# Reading an antibody interface on a BolA family protein

Target, a BolA family protein from Alphaproteobacteria: MNRAKRMETLIRNALSPTHLQVVDESARHAGHSGARPEGETHFKIVAVCPSFEGRGRAERHRVVYALLDQELRQGLHALSLDLASPSELGSPQSPQS

Starting antibody Fv: VH: EVQLVESGGGLVQPGGSLRLSCAASGFTFSVYSMHWVRQAPGKGLEWVARIRPYSGYANYADSVKGRFTISADTSKNTAYLQMNSLRAEDTAVYYCAREDYDYSPDALWYWGQGTLVTVSS VL: DIQMTQSPSSLSASVGDRVTITCRASQDIGDDWAWYQQKPGKAPKLLIYSFAPSLSGVPSRFSGSGSGTDFTLTISSLQPEDFATYYCQQERSSVWTFGQGTKVEIK

In silico complex, binder last:
């Protein structure tokens, strides 16, 4: 199971998101500090979780970093996080404009 | 490298409409929130709107709700700000900005150069 | 909307001075704050984020502190390139707000 799928499983089990994307961005960071030829070092995670209601953004980041600690110790170098609660989502807009 | 380029600014009369564009490159557009922030001449920064392109969900400052619509076209890697019922107080430089920086949570790390909107009779 | 009130609105200082700018939120925002620097004719630049105080390309003389409603930006020894306008910002709510700004000028 690759790192993206491991992280997705950990997040789904712990946080029960209503939306989750885990995107490997390692190729865009080739040549940067912490990049590796084998990839799986830089990820973007987008999650909408009911359990984030009433929690600040810094607290949400701490929760996810703690959840993914083993991956961070074993080659995950960087996370870019978008962590929302359902109530703070605004009006739905068409992706076409 | 991440690039954000605004366009569409200009002179418009009160009550008029204008559409701003923010062409983005260098990242996976669909998974990063995009913002518009404006600055009136000689004044401070005012956050305007945010969109999550993956879902189309948007949030607005109270000063623009009902008049402005932020949107995104993931096939063109472009965010838009449709501005209707413009007022003199909407006169500003409009910046687009992207959340996140490598290894940092939220906040606006990447900014465009800005495009000027002037609302005057 | 959460209001962010900065003080002072401007200050004059000399190179080498220690400068402190304060920001007060109208309600508890915990750790969900950031500071930006802006020079004339340029887009703003993210300077400090509470959660990640060591941003690439930001000199160590810049530091931020605070939690709840009161926050500070400190420049430990002002340099010529630090004469700029500084903004605090909250991201606690889905509606983001900036402070009014603090202009730091040469004495």
């Amino acid at each position: 199971m690759n790192r993206a799928k491991r992280m997705e499983t950990l997040i789904r089990n712990a946080l029960s998101p209503t939306h989750l994307q885990v995107v490997d961005e390692s190729a865009r960071h080739a040549g940067h500090s912490g990049a590796r030829p084998e990839g799986e070092t830089h990820f973007k995670i987008v999650a909408v979780c009911p359990s984030f209601e009433g929690r600040g953004r810094a607290e949400r980041h701490r929760v996810v970093y703690a959840l993914l600690d083993q991956e961070l110790r074993q080659g995950l170098h960087a996370l870019s996080l978008d962590l929302a609660s359902p109530s703070e989502l605004g009006s739905p807009q068409s992706p076409q404009s | 490298e991440v690039q954000l380029v605004e366009s569409g600014g200009g002179l418009v009369q009160p009550g008029g409409s204008l559409r701003l564009s923010c062409a983005a490159s260098g990242f996976t557009f669909s998974v990063y929130s995009m913002h518009w922030v404006r600055q009136a001449p000689g004044k401070g920064l005012e956050w305007v709107a945010r969109i999550r392109p993956y879902s189309g969900y948007a949030n607005y400052a109270d000063s623009v709700k009902g008049r402005f619509t932020i949107s995104a076209d993931t096939s063109k890697n472009t965010a838009y700000l449709q501005m209707n019922s413009l007022r003199a107080e909407d006169t500003a430089v409009y910046y687009c900005a992207r959340e996140d920086y490598d290894y940092s949570p939220d906040a606006l790390w990447y900014w465009g150069q800005g495009t000027l909107v002037t609302v005057s009779s | 909307d959460i209001q962010m009130t900065q003080s002072p609105s401007s200050l004059s200082a000399s190179v080498g001075d220690r400068v402190t700018i304060t920001c007060r939120a109208s309600q508890d925002i915990g750790d969900d704050w950031a500071w930006y620097q802006q020079k004339p004719g340029k887009a703003p630049k993210l300077l400090i984020y509470s959660f990640a105080p060591s941003l690439s390309g930001v000199p160590s003389r810049f530091s931020g502190s605070g939690s709840g409603t009161d926050f500070t930006l400190t420049i430990s020894s002002l340099q010529p390139e630090d004469f700029a306008t500084y903004y605090c910002q909250q991201e606690r709510s889905s509606v983001w707000t900036f402070g009014q700004g603090t202009k730091v000028e040469i004495k």

The site spans a strand surface around Lys44, Val46 and Asp82, a helix carrying Arg57, and the tail around Leu89. Antibody residues are marked HC (heavy chain) or LC (light chain) and numbered sequentially along each chain; unmarked residues are the target's. All structures and outcomes are computed, so every statement about binding is a prediction, not a measurement.

## Around Asp82 and the tail

Step 1 puts glutamate in place of HC Arg50, asparagine in place of HC Asp102 and threonine in place of LC Arg92. The originals respectively pair with Asp82, hydrogen-bond to His29 and rest against Gly56. The variant ranks far worse than the start and cannot be docked reliably. Reversing a charge beside Asp82 is one plausible cause.

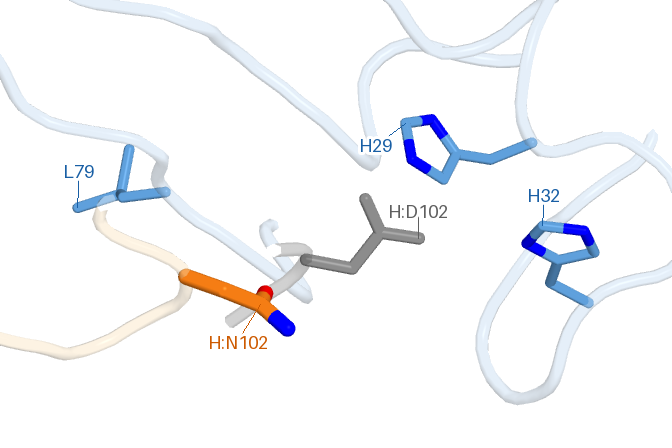
Asparagine in place of HC Asp102, overlaid on the earlier pose near His29, His32 and Leu79, with the old side chain gray, the new orange and target residues blue. Throughout, dashed lines are the polar contacts of just the one model drawn; only those that persist from model to model count as bonds in the text.

Step 2 tries tyrosine in place of HC Ser104, which grazes Leu79. This ranks worse. The ring also only grazes Leu79, so the contacts leave the drop unexplained.

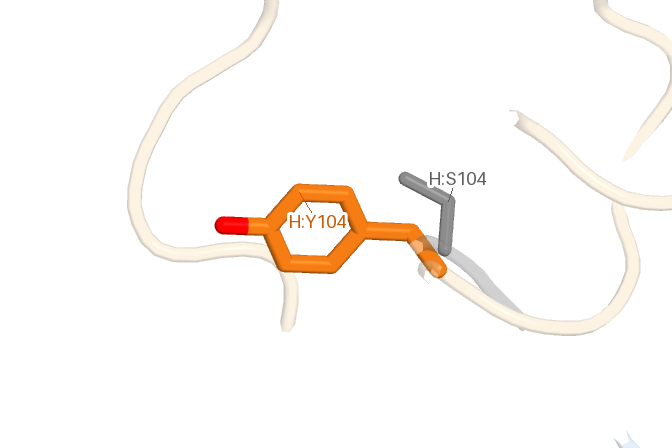
Tyrosine in place of HC Ser104, with no target residue close enough to draw.

Step 3 introduces glutamate in place of HC Tyr32, tyrosine in place of HC Ala58, aspartate in place of HC Asn59 and histidine in place of HC Tyr103. The first three originals hydrogen-bond to Glu25, Ser91 and Glu88 respectively; the fourth touches Ala78. The result ranks far worse. The pose moves and all three bonds disappear, a likely shared cost.

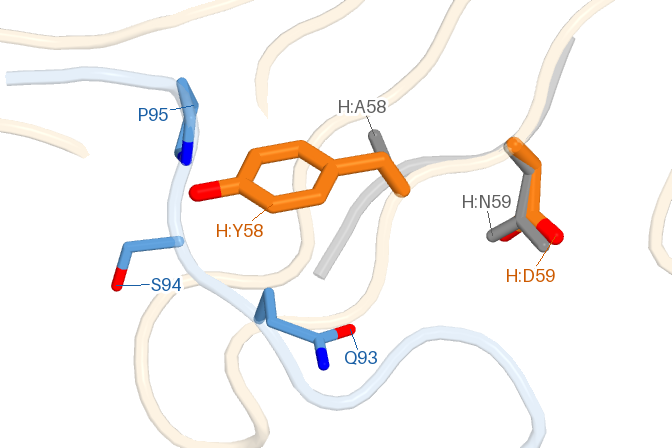
Tyrosine in place of HC Ala58 and aspartate in place of HC Asn59 near Gln93, Ser94 and Pro95, with the old binder overlaid on the new pose.

Step 4 puts leucine in place of HC Ser55, which has no lasting contact. It is predicted to be advantageous and becomes the running best. Leucine reaches His19, Val48 and Leu89, and covering this largely nonpolar patch apparently outweighs losing the salt bridge from HC Arg50 to Asp82.

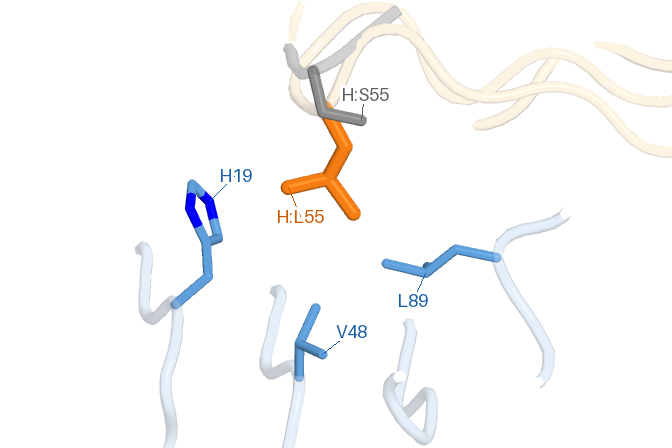
Leucine in place of HC Ser55 beside His19, Val48 and Leu89.

Step 5 combines methionine in place of HC Tyr32, histidine in place of HC Tyr57 and glutamate in place of LC Asp32. The originals respectively bond to Glu25, lie along Leu89, Ser91 and Pro92, and bond to the Arg57 and Ala58 backbone. The combination ranks far worse. In a shifted pose, methionine loses Glu25, histidine keeps only Leu89, and glutamate trades the backbone bonds for an Arg57 salt bridge, probably a poor exchange overall.

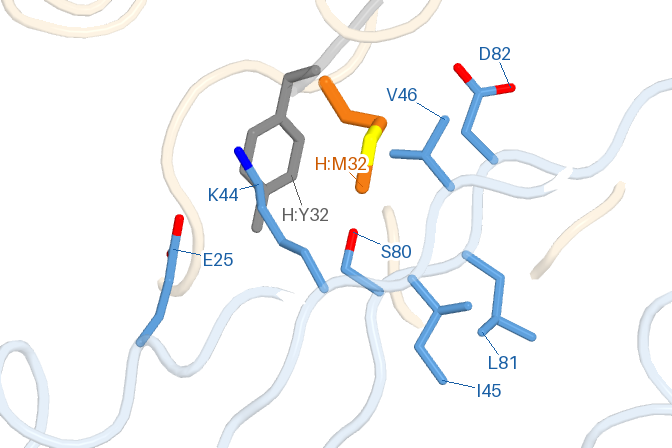
Methionine in place of HC Tyr32 among Glu25, Lys44, Val46, Ser80 and Asp82.

## The HC CDR3 loop and its neighbors

Step 6 brings threonine in place of HC Ala58, tyrosine in place of HC Ser104 and glutamate in place of HC Pro105. The alanine shares a backbone bond with Ser91, the serine brushes His61, and the proline sits against His61. The design ranks better, and all three carry forward.

Threonine adds a bond to Ser91, while glutamate makes no stable contact. Tyrosine now lies against Leu72, Leu76, His77 and Ala78, bonding to both leucines' backbones, and HC Tyr101 gains a backbone bond with Leu81. Since this tyrosine ranks worse in step 2, context matters; removing the rigid proline may let the loop settle differently.

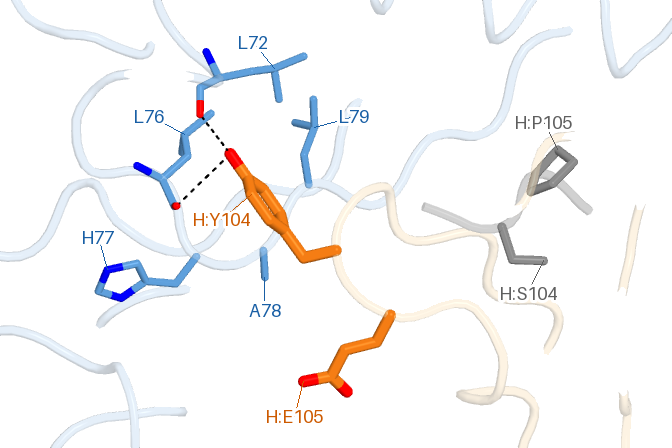
Tyrosine in place of HC Ser104 and glutamate in place of HC Pro105 near Leu72 and Leu76 through Leu79, with the old binder overlaid on the new pose.

Step 7 tests glycine in place of HC Tyr101, which leans on Arg57 and bonds to Leu81. The substitution is predicted to be damaging. Both interactions vanish, suggesting that the ring supplies contact and steadies the backbone.

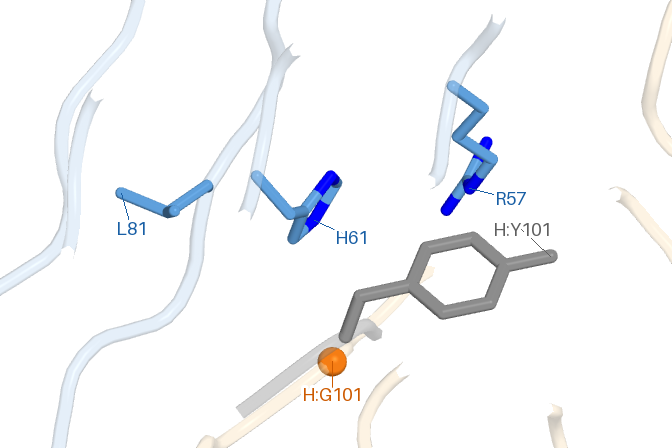
Glycine in place of HC Tyr101 near Arg57, His61 and Leu81.

Step 8 uses glutamine in place of HC Asp100, a hydrogen-bond partner of Ser80. It is predicted to be tolerated, but is not kept. Glutamine preserves that bond, so the charge seems dispensable.

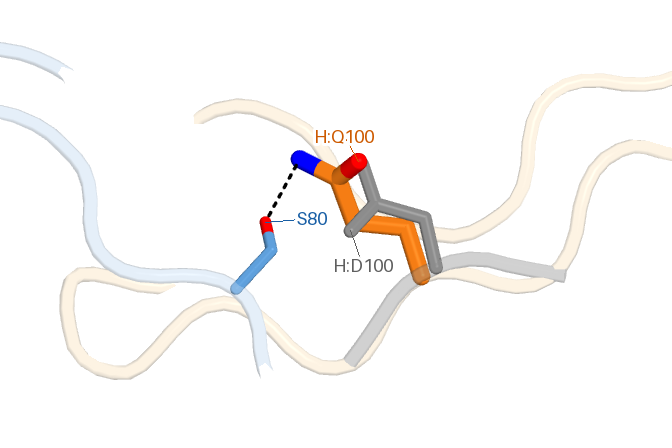
Glutamine in place of HC Asp100 beside Ser80.

Step 9 puts tyrosine in place of HC Phe27, aspartate in place of HC Ser33, and leucine in place of both HC Tyr101 and LC Arg92. The originals respectively skim Arg28, bond to Asp82, engage Arg57 and Leu81, and touch Gly56. This set ranks far worse. Aspartate faces the like charge of Asp82 and both leucines make little contact, any of which could contribute.

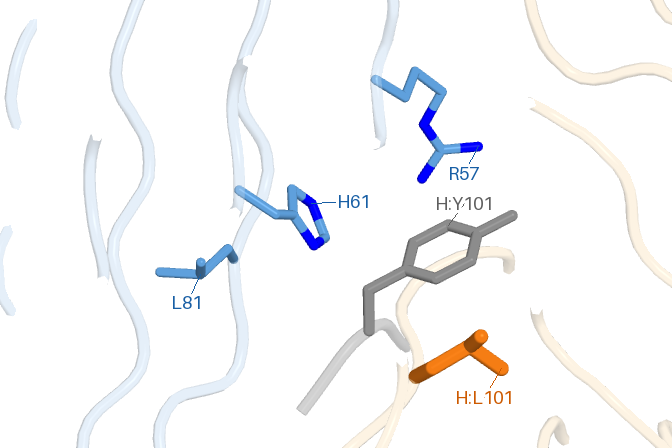
Leucine in place of HC Tyr101 near Arg57, His61 and Leu81.

Step 10 has glutamine in place of HC Thr28, threonine in place of HC Asn59 and arginine in place of LC Asp32. The originals bond to Glu25 and Arg28, to Glu88, and to Arg57 and Ala58, respectively. Against the running best, it ranks far worse. All those bonds go, and although arginine pairs with Glu88, nearby Arg57 and Arg60 probably repel it.

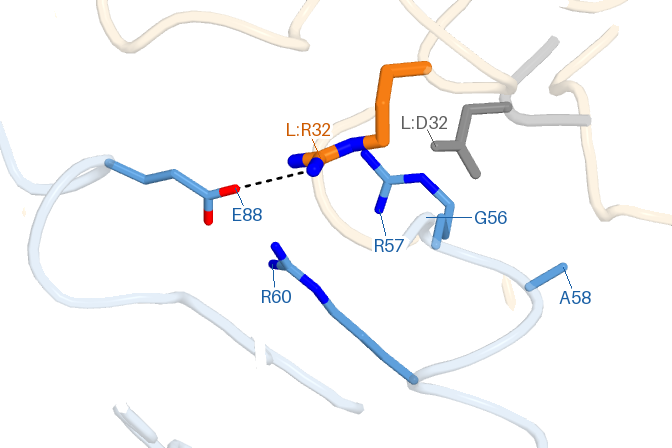
Arginine in place of LC Asp32 among Gly56, Arg57, Ala58, Arg60 and Glu88.

Step 11 places glutamate in place of HC Phe27, threonine in place of HC Asn59 and leucine in place of HC Tyr104. The originals respectively skim Arg28, bond to Glu88 and cover the Leu72 patch. Together these are predicted to be damaging. Leucine leaves the patch and threonine loses the bond; either may matter.

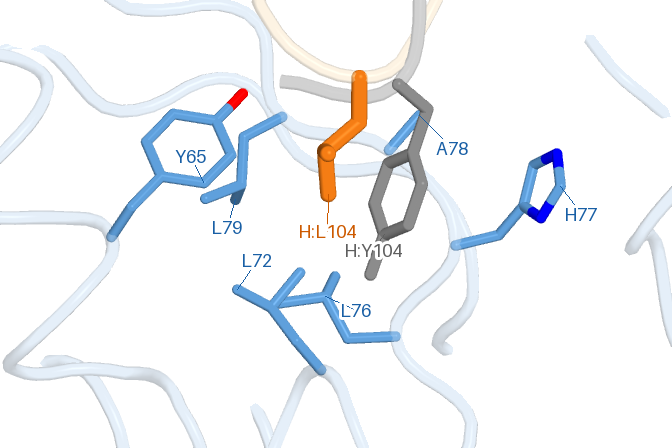
Leucine in place of HC Tyr104 near Tyr65, Leu72 and Leu76 through Leu79.

## The Arg57 helix and the strand surface

Step 12 tries phenylalanine in place of LC Ser50, which lightly contacts Ala58 and Arg62. The ranking holds level, and serine stays. The ring meets Arg57, Ala58 and His61, but LC Glu91 loses packing against Arg57, perhaps cancelling the gain.

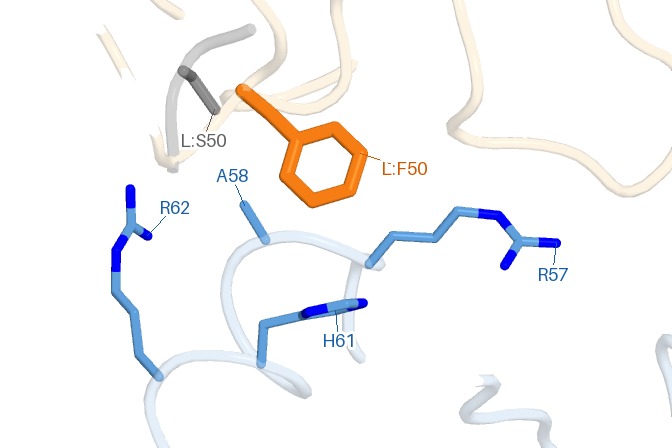
Phenylalanine in place of LC Ser50 beside Arg57, Ala58, His61 and Arg62.

Step 13 puts phenylalanine in place of HC Tyr104, whose hydroxyl bonds to the Leu72 and Leu76 backbone. This is predicted to be tolerated, leaving the running best unchanged. Phenylalanine covers the same patch plus Leu79, so the ring seems more important than the hydroxyl.

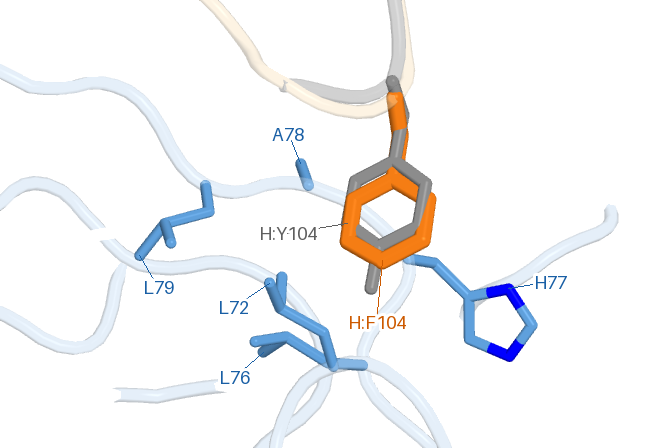
Phenylalanine in place of HC Tyr104 against Leu72 and Leu76 through Leu79.

Step 14 tests methionine in place of HC Tyr54, which touches Val46 and bonds to Asp82. It ranks about the same and is set aside. Methionine contacts Gln21 instead, suggesting that tyrosine's contacts are replaceable.

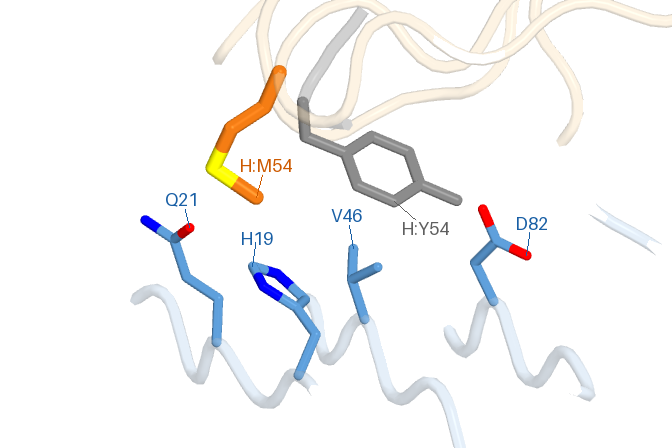
Methionine in place of HC Tyr54 near His19, Gln21, Val46 and Asp82.

Step 15 uses aspartate in place of LC Glu91, which forms a salt bridge with Arg57. The prediction is neutral, so glutamate remains. The shorter acid keeps the bridge, implying that either length serves.

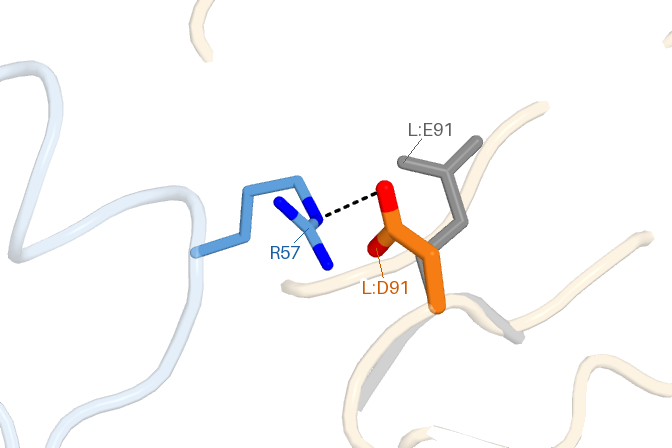
Aspartate in place of LC Glu91 beside Arg57.

Step 16 combines leucine in place of HC Val31, phenylalanine in place of HC Tyr57, and tyrosine in place of both HC Gly56 and HC Asn59. Valine touches Lys44, the original tyrosine lines the tail, and glycine and asparagine bond to the Gln93 and Glu88 backbone. The variant ranks worse. Leucine adds Val23 and the rings touch Leu89, Pro92 and Pro95, but this apparently cannot replace the two lost bonds.

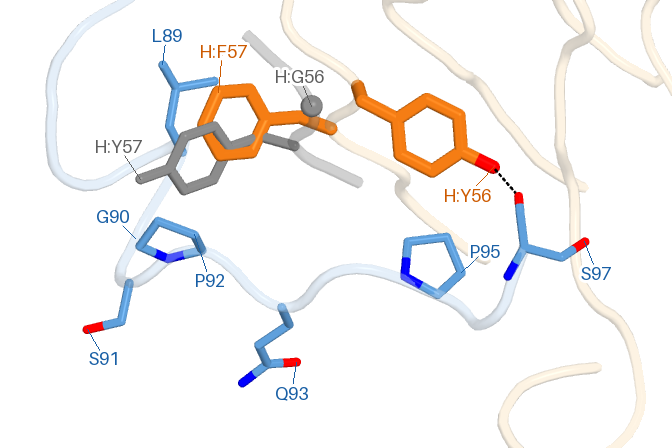
Phenylalanine in place of HC Tyr57 and tyrosine in place of HC Gly56 along Leu89 through Gln93 and Pro95.

Step 17 introduces isoleucine in place of HC Val31, threonine in place of HC Pro53, tryptophan in place of HC Tyr54 and aspartate in place of LC Glu91. Valine touches Lys44, proline has no lasting contact, tyrosine meets Val46 and Asp82, and glutamate pairs with Arg57. The group ranks better and becomes the running best.

Tryptophan spreads across His19, Val46, Ala47 and Val48 while still bonding to Asp82. Isoleucine adds Val23, threonine stays off the target, and aspartate keeps its bridge. Broader nonpolar coverage is a likely reason, though no single substitution can take the credit.

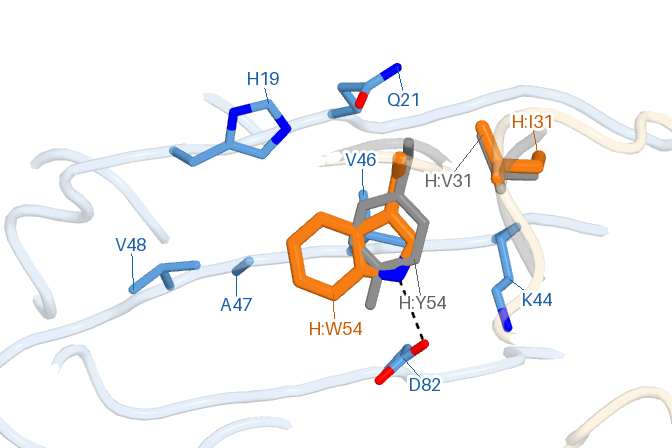
Tryptophan in place of HC Tyr54 and isoleucine in place of HC Val31 near His19, Lys44, Val46, Val48 and Asp82.

Step 18 puts valine in place of HC Gly26, proline in place of LC Asp31 and alanine in place of LC Ser50. The originals respectively bond to Arg28, pair with Arg62 and bond to Arg57. The set is predicted to be tolerated and is not adopted. The Arg28 and Arg62 interactions go, but proline touches Ala58, alanine keeps a backbone bond to Arg57, and HC Thr28 regains Glu25, possibly compensating.

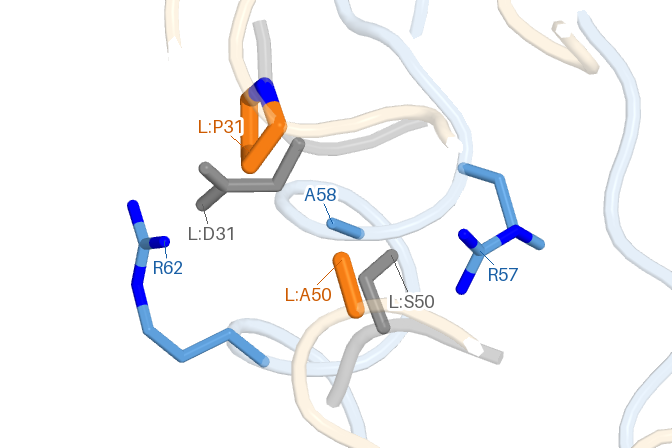
Proline in place of LC Asp31 and alanine in place of LC Ser50 near Arg57, Ala58 and Arg62.

## The whole interface

The best design comes from step 17, includes the substitutions from steps 4 and 6, and ranks far better than the start: VH: EVQLVESGGGLVQPGGSLRLSCAASGFTFSIYSMHWVRQAPGKGLEWVARIRTWLGYTNYADSVKGRFTISADTSKNTAYLQMNSLRAEDTAVYYCAREDYDYYEDALWYWGQGTLVTVSS VL: DIQMTQSPSSLSASVGDRVTITCRASQDIGDDWAWYQQKPGKAPKLLIYSFAPSLSGVPSRFSGSGSGTDFTLTISSLQPEDFATYYCQQDRSSVWTFGQGTKVEIK

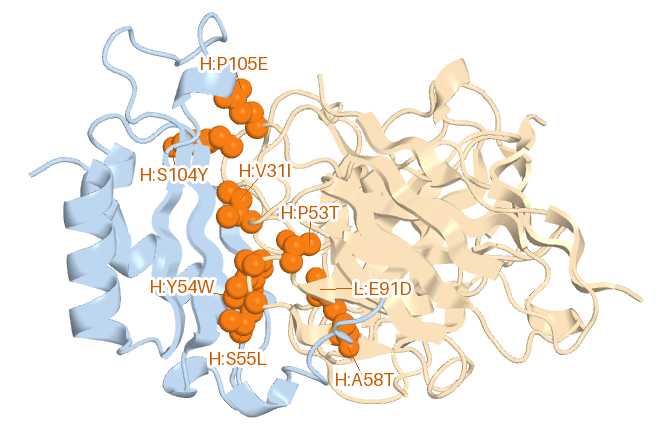
The final complex, with the target pale blue, the binder pale orange and side chains differing from the start as orange spheres.

The predictions favor nonpolar coverage near His19, Val46 and Leu89, with leucine at HC position 55 and, less certainly, tryptophan at 54. They favor tyrosine at HC 101 against Arg57, and an aromatic ring at HC 104 near His77 and Ala78, provided the surrounding loop seats it. Arg57 suits either acid at LC 91.

The better-ranked designs also keep HC Tyr32 bonded to Glu25, HC Ser33 to Asp82, HC Gly56 and HC Asn59 to the tail's backbone, and LC Asp32 to the helix backbone, though that evidence comes from grouped substitutions. With the same caveat, the predictions argue against adding acids beside Asp82, adding positive charge beside Arg57, or trading backbone hydrogen bonds for bulk along the tail.